Biochemist: The starting design is a 63-residue minibinder against a bacterial DUF4469 domain-containing protein.

Target sequence: MEKRVKKRYDIDVPAAGGTFSKTFELEKTVVKVHGILFTSDRDDLMFYRGSAKVELNRDELFPENYETKLLMSGLNVSPNERYFNLGGVQPGNFKLKVDYKDTPDTRLQFVPYRISIYLDLETIS

Starting design: MLREERARLERAIAEAVEEYQERMRALRRSGGSDAEKMQAFDDHVEENKSISRQLAAVEAALQ

Structure prediction before any mutation:
Amino acid sequence: MEKRVKKRYDIDVPAAGGTFSKTFELEKTVVKVHGILFTSDRDDLMFYRGSAKVELNRDELFPENYETKLLMSGLNVSPNERYFNLGGVQPGNFKLKVDYKDTPDTRLQFVPYRISIYLDLETIS
Amino acid sequence: MLREERARLERAIAEAVEEYQERMRALRRSGGSDAEKMQAFDDHVEENKSISRQLAAVEAALQ
């Protein structure tokens, strides 16, 4: 039986001006990936400073230095439009690789923050 | 009707993503520049968001 599940993956950004990379393994029950959303405990820092490269199954979903603000929802976005639509791509090797880059910005004082990547997944249970 | 339109839009998104991935693989094979890769993605985002807005409207109407 297929169902839709939202799954969260976190990357800590403990220091200003760096690249913080993780590879996450998707559960083997995943059959399709429908959407992706970036959030943070400091949306202001991610909005002005963040960029990311995202790969699934070694295929680039987002190229290097893609600004994370373009993957965030605004307050005026409906719930059905919050996720960037990935069209139900298959998980392939089940590896999601994220290279997050924090770029210093004088408008904001840096504090350590966390970004979160949500995937809208279709699973077999 | 609305269910048929949802199915058409879902196929359109999947086709758009596949076309983008193929374009990116071709650029990687030919040694495409960062600018060319970003342009390919920008074109895809424009198309993807247009289709996704239509799909969201159809899904809301089906609720």
């Amino acid at each position: 039986m297929e169902k839709r599940v939202k799954k969260r993956y976190d990357i800590d950004v403990p220091a200003a001006g760096g690249t913080f990379s993780k590879t996450f393994e998707l559960e083997k029950t995943v059959v399709k990936v429908h959407g992706i959303l970036f959030t943070s405990d400091r949306d202001d820092l991610m909005f002005y400073r963040g960029s990311a490269k995202v790969e699934l199954n070694r295929d680039e979903l987002f190229p290097e230095n893609y600004e994370t603000k373009l993957l965030m929802s605004g307050l005026n976005v409906s719930p059905n439009e919050r996720y960037f639509n990935l069209g139900g791509v298959q998980p392939g090797n089940f590896k999601l690789k994220v290279d997050y880059k924090d770029t210093p910005d004088t408008r904001l004082q840096f504090v350590p923050y966390r970004i979160s990547i949500y995937l809208d997944l279709e699973t077999i249970s | 009707m609305l269910r048929e339109e949802r199915a058409r839009l879902e196929r359109a998104i999947a086709e758009a993503v596949e076309e983008y991935q193929e374009r990116m693989r071709a650029l990687r094979r030919s040694g495409g520049s960062d600018a060319e890769k970003m342009q390919a993605f920008d074109d895809h985002v424009e198309e993807n968001k247009s289709i996704s807005r239509q799909l969201a409207a159809v899904e809301a109407a089906l609720q």

How does the binder sit?

Structural biologist: Every structure and binding change here is a computational prediction, with no measurement to confirm it. Two helices lie across a target strand and neighboring loops. On the first, binder I13, V17 and M24 rest against target N85, L86 and E60 respectively, and binder R25 forms a salt bridge with target D59.

On the second, binder M38 meets target P63, while binder F41 covers target F62, P63 and Y66. Binder V45 and N48 lean on target F84, with N48 also hydrogen-bonding to the backbone of target N85. Binder A56 touches target E81.

Biochemist: True or false: substituting V to T at binder position 17, Q to Y at 21 and M to Q at 38 would favor binding.

Structural biologist: False; predicted binding is far weaker. Originally, binder V17 and M38 offer nonpolar surfaces to target L86 and P63, and binder Q21 grazes target D59, L61 and V89. The variant cannot be placed reliably. Added polarity or the bulky tyrosine could be responsible, but their effects cannot be separated.

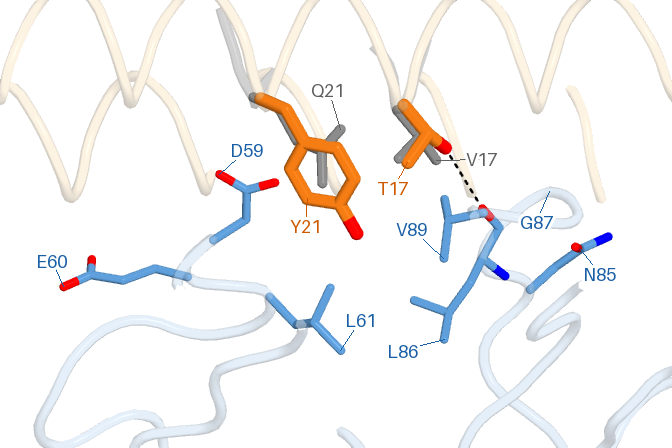
Q to Y at 21 and V to T at 17 near target D59, L61, L86 and V89, with old side chains gray, new ones orange and target residues blue. Throughout, dashed lines are the polar contacts of just the one model drawn; the description keeps to bonds found in a majority of the models.

Biochemist: What consequence does R to N at position 53 have?

Structural biologist: Modelled binding becomes much weaker. This second-helix arginine has no lasting target contact, and the variant's placement is uncertain, so contacts don't explain the loss. Asparagine's low preference for helices might contribute.

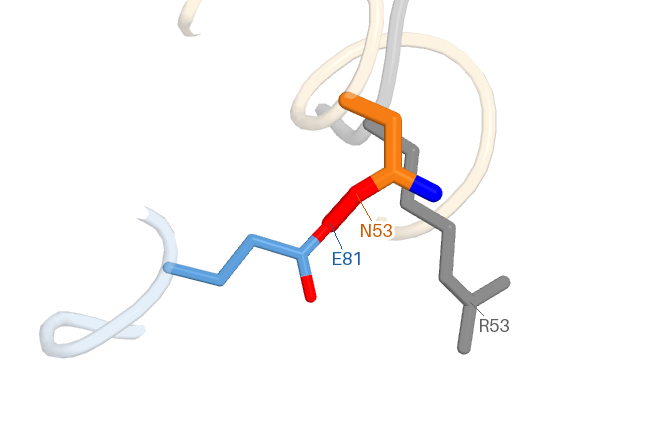
R to N at 53, with target E81.

Biochemist: What is the expected affinity change for V to N at position 45?

Structural biologist: A predicted decrease, so the starting design stays. Valine lies against the ring of target F84, whereas the asparagine variant has no dependable bound structure. A polar amide probably suits that aromatic surface less well.

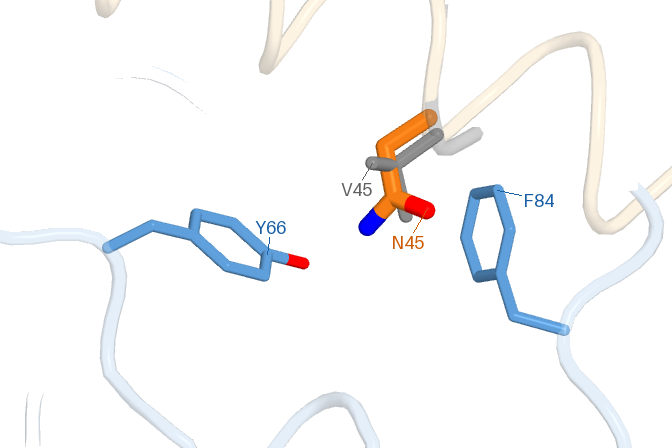
V to N at 45, with target Y66 and F84.

Biochemist: How would F to M at position 41 change the interaction?

Structural biologist: It is predicted to strengthen it greatly, making this the best design so far. Methionine covers the same target residues, F62, P63 and Y66. Elsewhere, binder Y20 gains a hydrogen bond to the backbone of target L61, and binder H44 meets target F84. A flexible chain may let the helices settle better than a rigid ring does.

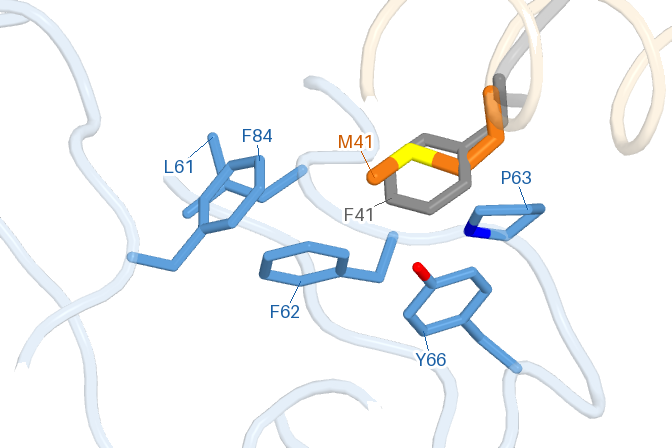
F to M at 41, with target F62, P63 and Y66.

Biochemist: With M41 carried forward, does R to Y at position 28 raise, lower or preserve binding?

Structural biologist: It sharply lowers predicted binding. From the first helix, arginine makes a salt bridge with target D59 and a hydrogen bond to the backbone of target R58. Tyrosine instead hydrogen-bonds to target E60. Binder Y20, M24 and R25 also lose their respective interactions with target L61, E60 and D59, suggesting that a neutral ring unsettles the fit along this acidic strand.

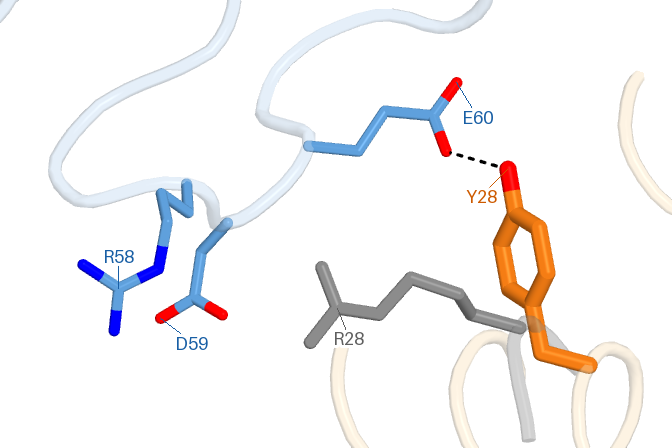
R to Y at 28, with target R58, D59 and E60.

Biochemist: In which direction, if any, does binding move with R to H at position 25?

Structural biologist: Steeply downward, in the prediction. The salt bridge to target D59 becomes a hydrogen bond. Binder M24 also leaves target E60, and binder R28 loses its bond to the backbone of target R58. Histidine, shorter and mostly neutral, is probably a poorer partner for the carboxylate.

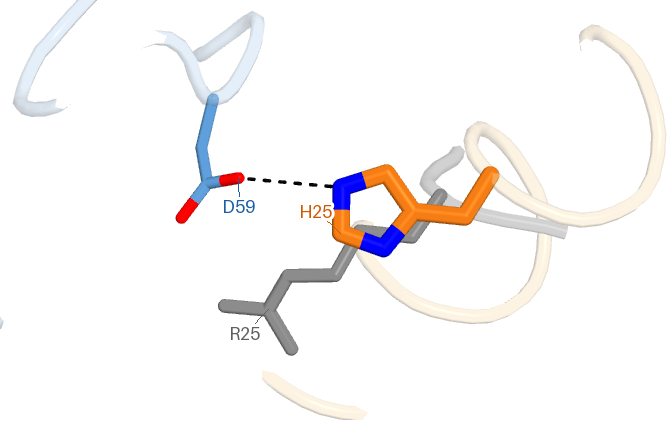
R to H at 25, with target D59.

Biochemist: True or false: E to P at position 46 would favor binding.

Structural biologist: True; computed binding improves greatly, and this becomes the best design so far. Neither residue contacts the target consistently. Elsewhere, binder R25 and K37 close against target D59 and E60 respectively, and binder S52 hydrogen-bonds to target N85, while binder H44 leaves target F84. Proline usually disrupts helices, but here it may bend the second helix into a better fit.

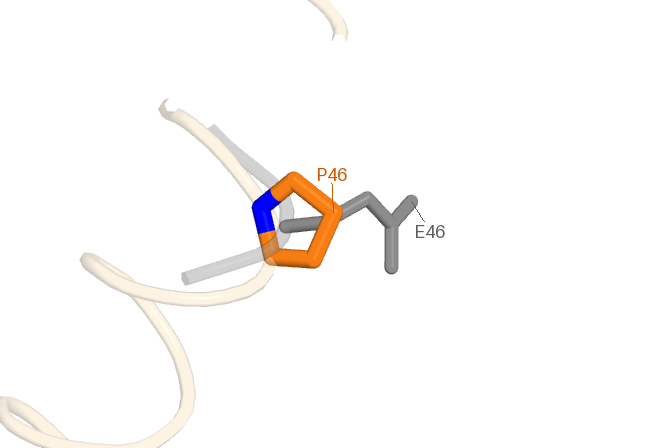
E to P at 46, with no target residue near enough to be drawn.

Biochemist: With P46 in place, what consequence does M to F at position 41 have?

Structural biologist: Predicted binding becomes weaker, so methionine stays. Phenylalanine retains target F62, P63 and Y66 and adds F84. However, binder K37 no longer rests on target E60, and binder D34 approaches the similarly negative target E64. The ring's extra reach may come at the expense of the surrounding fit.

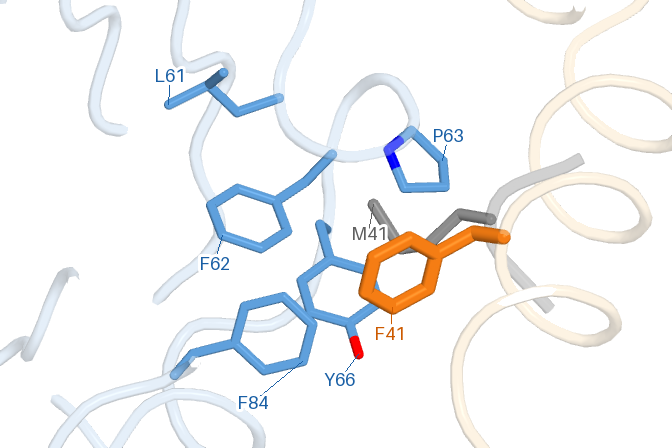
M to F at 41, with target F62, P63, Y66 and F84.

Biochemist: What affinity change is expected from M to S at position 1, Q to L at 21 and E to L at 59?

Structural biologist: A predicted increase, and all three enter the best design so far. Position 1 has no steady contact either way. Binder L21 skims target D59, E60 and L61, as glutamine does, and also V89. Binder L59 settles against target N80, which glutamate only brushes.

Binder Y20 gains a hydrogen bond to the backbone of target E60, although target D59 loses its packing with binder R25 and its salt bridge with binder R28. The nonpolar, helix-favoring leucines may help, but no single substitution can take the credit.

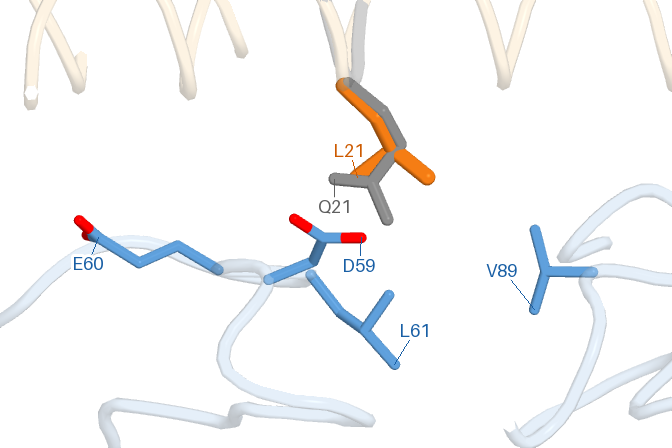
Q to L at 21, with target D59, E60, L61 and V89.

Biochemist: How would R to M at position 25, N to Y at 48 and R to A at 53 change the interaction?

Structural biologist: They are expected to weaken it severely. Beforehand, binder R25 pairs with target D59, binder N48 engages target F84 and the N85 backbone, and binder R53 grazes target E81. No trustworthy arrangement emerges for the variant. Losing positive charge or replacing a compact amide with a large ring could each hurt.

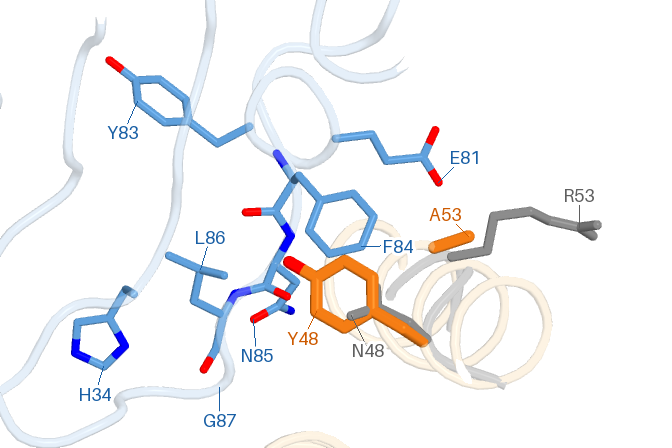
N to Y at 48 and R to A at 53, overlaid on the earlier design's pose, with target E81, F84 and N85.

Biochemist: Does A to L at position 14 raise, lower or preserve binding?

Structural biologist: It roughly preserves predicted binding, and alanine stays. From the first helix, alanine hardly reaches target G87, whereas leucine lies against target G87 and V89. Binder V17 also meets target V89, and binder L21 meets target L61. The contacts don't explain why this extra packing brings no gain.

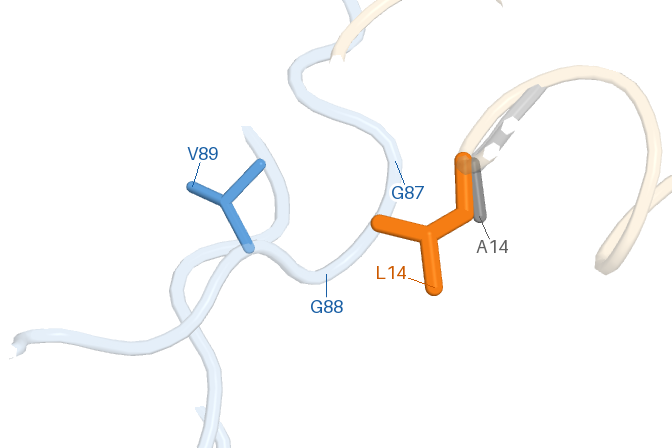
A to L at 14, with target G87, G88 and V89.

Biochemist: Now that the binder carries S1, L21 and L59, which way, if any, does M to F at position 41 move binding?

Structural biologist: Downward again, by prediction. The ring adds target F84 to methionine's partners, F62, P63 and Y66, but binder V45 loses its hold on that same F84. Phenylalanine may be competing with its neighbor one helical turn away.

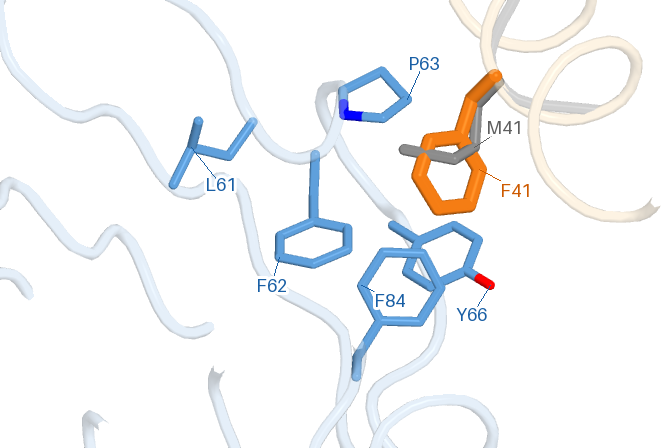
M to F at 41, with target F62, P63, Y66 and F84.

Biochemist: True or false: Y to F at position 20 would favor binding.

Structural biologist: False; modelled binding is about the same, and tyrosine stays. Removing the hydroxyl eliminates the hydrogen bonds to the backbone of target E60 and L61, but the ring still rests on L61. Target P63 meanwhile trades contact with binder M41 for binder K37. Those hydrogen bonds may add little because water can satisfy the same groups.

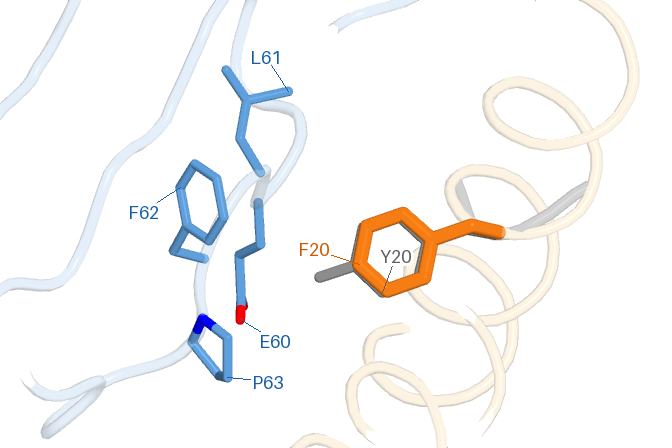
Y to F at 20, with target E60, L61, F62 and P63.

Biochemist: What follows from R to E at position 28, V to N at 45 and K to V at 49?

Structural biologist: Predicted binding becomes far weaker. Position 28 gives up its bond to the backbone of target R58 and brings a negative charge near target E60. Binder V45 and K49 both lean on target F84, but N45 only grazes target Y66 and F84, and V49 has no stable contact. Repulsion and lost packing probably combine, though only the substitution at 45 is also seen alone, where it is unfavorable.

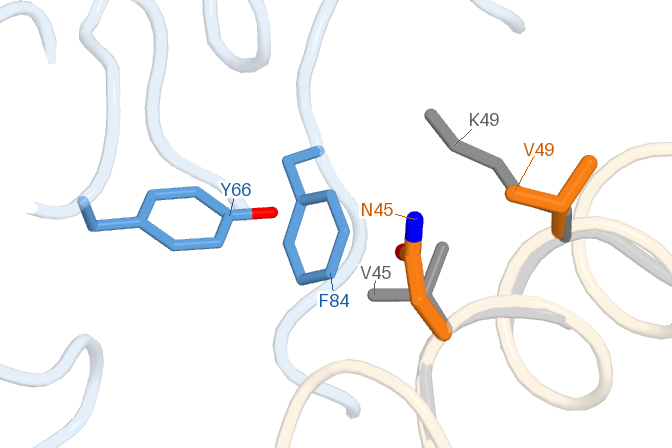
V to N at 45 and K to V at 49, with target Y66 and F84.

Biochemist: What is the expected affinity change for I to A at position 13?

Structural biologist: None to speak of is predicted, and isoleucine stays. It sits against target N85 and G87, which alanine scarcely reaches, so this first-helix contact appears dispensable.

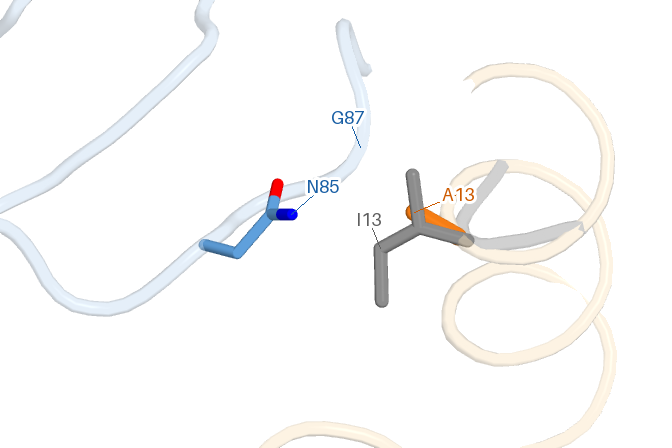
I to A at 13, with target N85 and G87.

Biochemist: How would R to Q at position 25, M to F at 38 and A to L at 56 change the interaction?

Structural biologist: They are computed to weaken it. At 25, a hydrogen bond replaces the salt bridge to target D59. Position 38 still meets target P63 and Y66, and position 56 still meets target N80 and E81.

Binder L21 gains packing on target L61, and binder R28 gains salt bridges to target E55 and E60. Against that, target E60 loses its backbone bond with binder Y20 and its packing with binder K37, and binder M41 leaves target P63. A cost for losing the charge at 25 would agree with the histidine design, but it isn't isolated here.

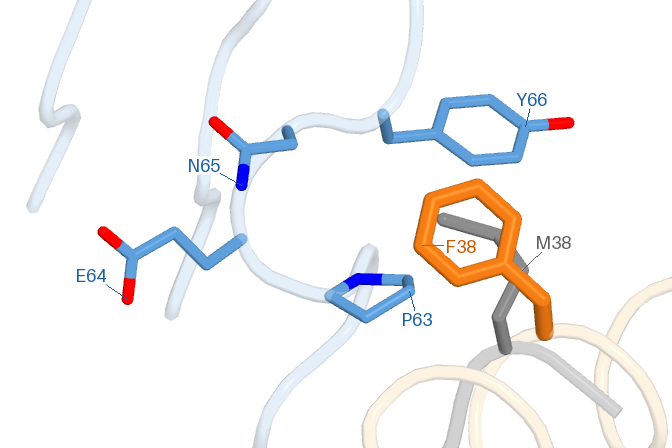
M to F at 38, with target P63, E64, N65 and Y66.

Biochemist: Does M to R at position 41 raise, lower or preserve binding?

Structural biologist: It lowers predicted binding. Arginine keeps target F62, P63 and Y66, adds F84 and hydrogen-bonds to the backbone of target L61. Placing a charge against this largely nonpolar patch probably costs more than those contacts return.

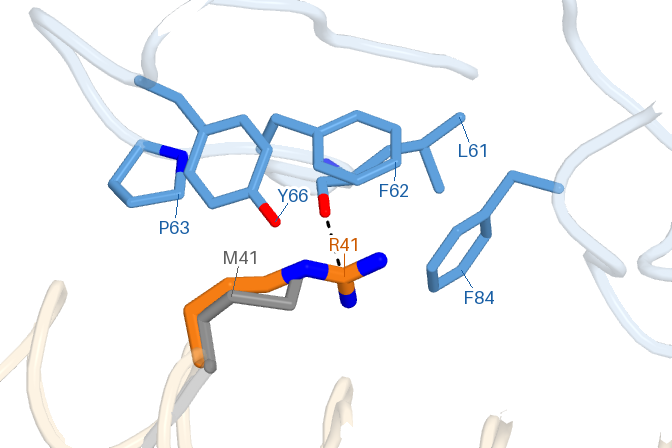
M to R at 41, with target L61, F62, P63, Y66 and F84.

Biochemist: Which design ranks best overall?

Structural biologist: The one combining M to S at 1, Q to L at 21, F to M at 41, E to P at 46 and E to L at 59. It is predicted to bind far better than the starting design, with a confidently modelled interface.

Its sequence: SLREERARLERAIAEAVEEYLERMRALRRSGGSDAEKMQAMDDHVPENKSISRQLAAVLAALQ

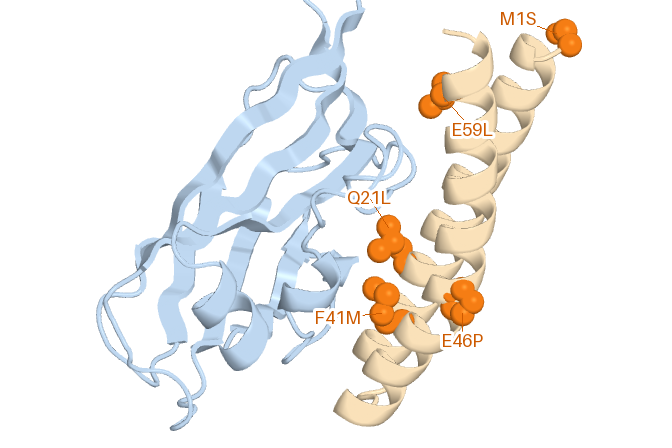
The whole final complex, with the target pale blue, the binder pale orange and side chains that differ from the start as orange spheres.

Biochemist: So what does this target want from a binder?

Structural biologist: The predictions favor arginines at binder positions 25 and 28, facing the acidic strand around target D59 and E60. Over target F62, P63 and Y66, they favor flexible, uncharged methionine at 41. Around target F84, they prefer nonpolar valine to asparagine at 45. The best design also keeps binder V17, M38, N48 and K49 at the interface and adds leucines at 21 and 59, although the evidence for these comes only from grouped substitutions.

Positions with little direct contact matter too: proline is strongly favored over glutamate at 46, and arginine over asparagine at 53. A smaller side chain at 13, a larger one at 14 or loss of the hydroxyl at 20 makes little difference.

The predictions argue against removing positive charge beside the acidic strand, putting phenylalanine or arginine at 41, and judging a side chain simply by how much of the target it touches.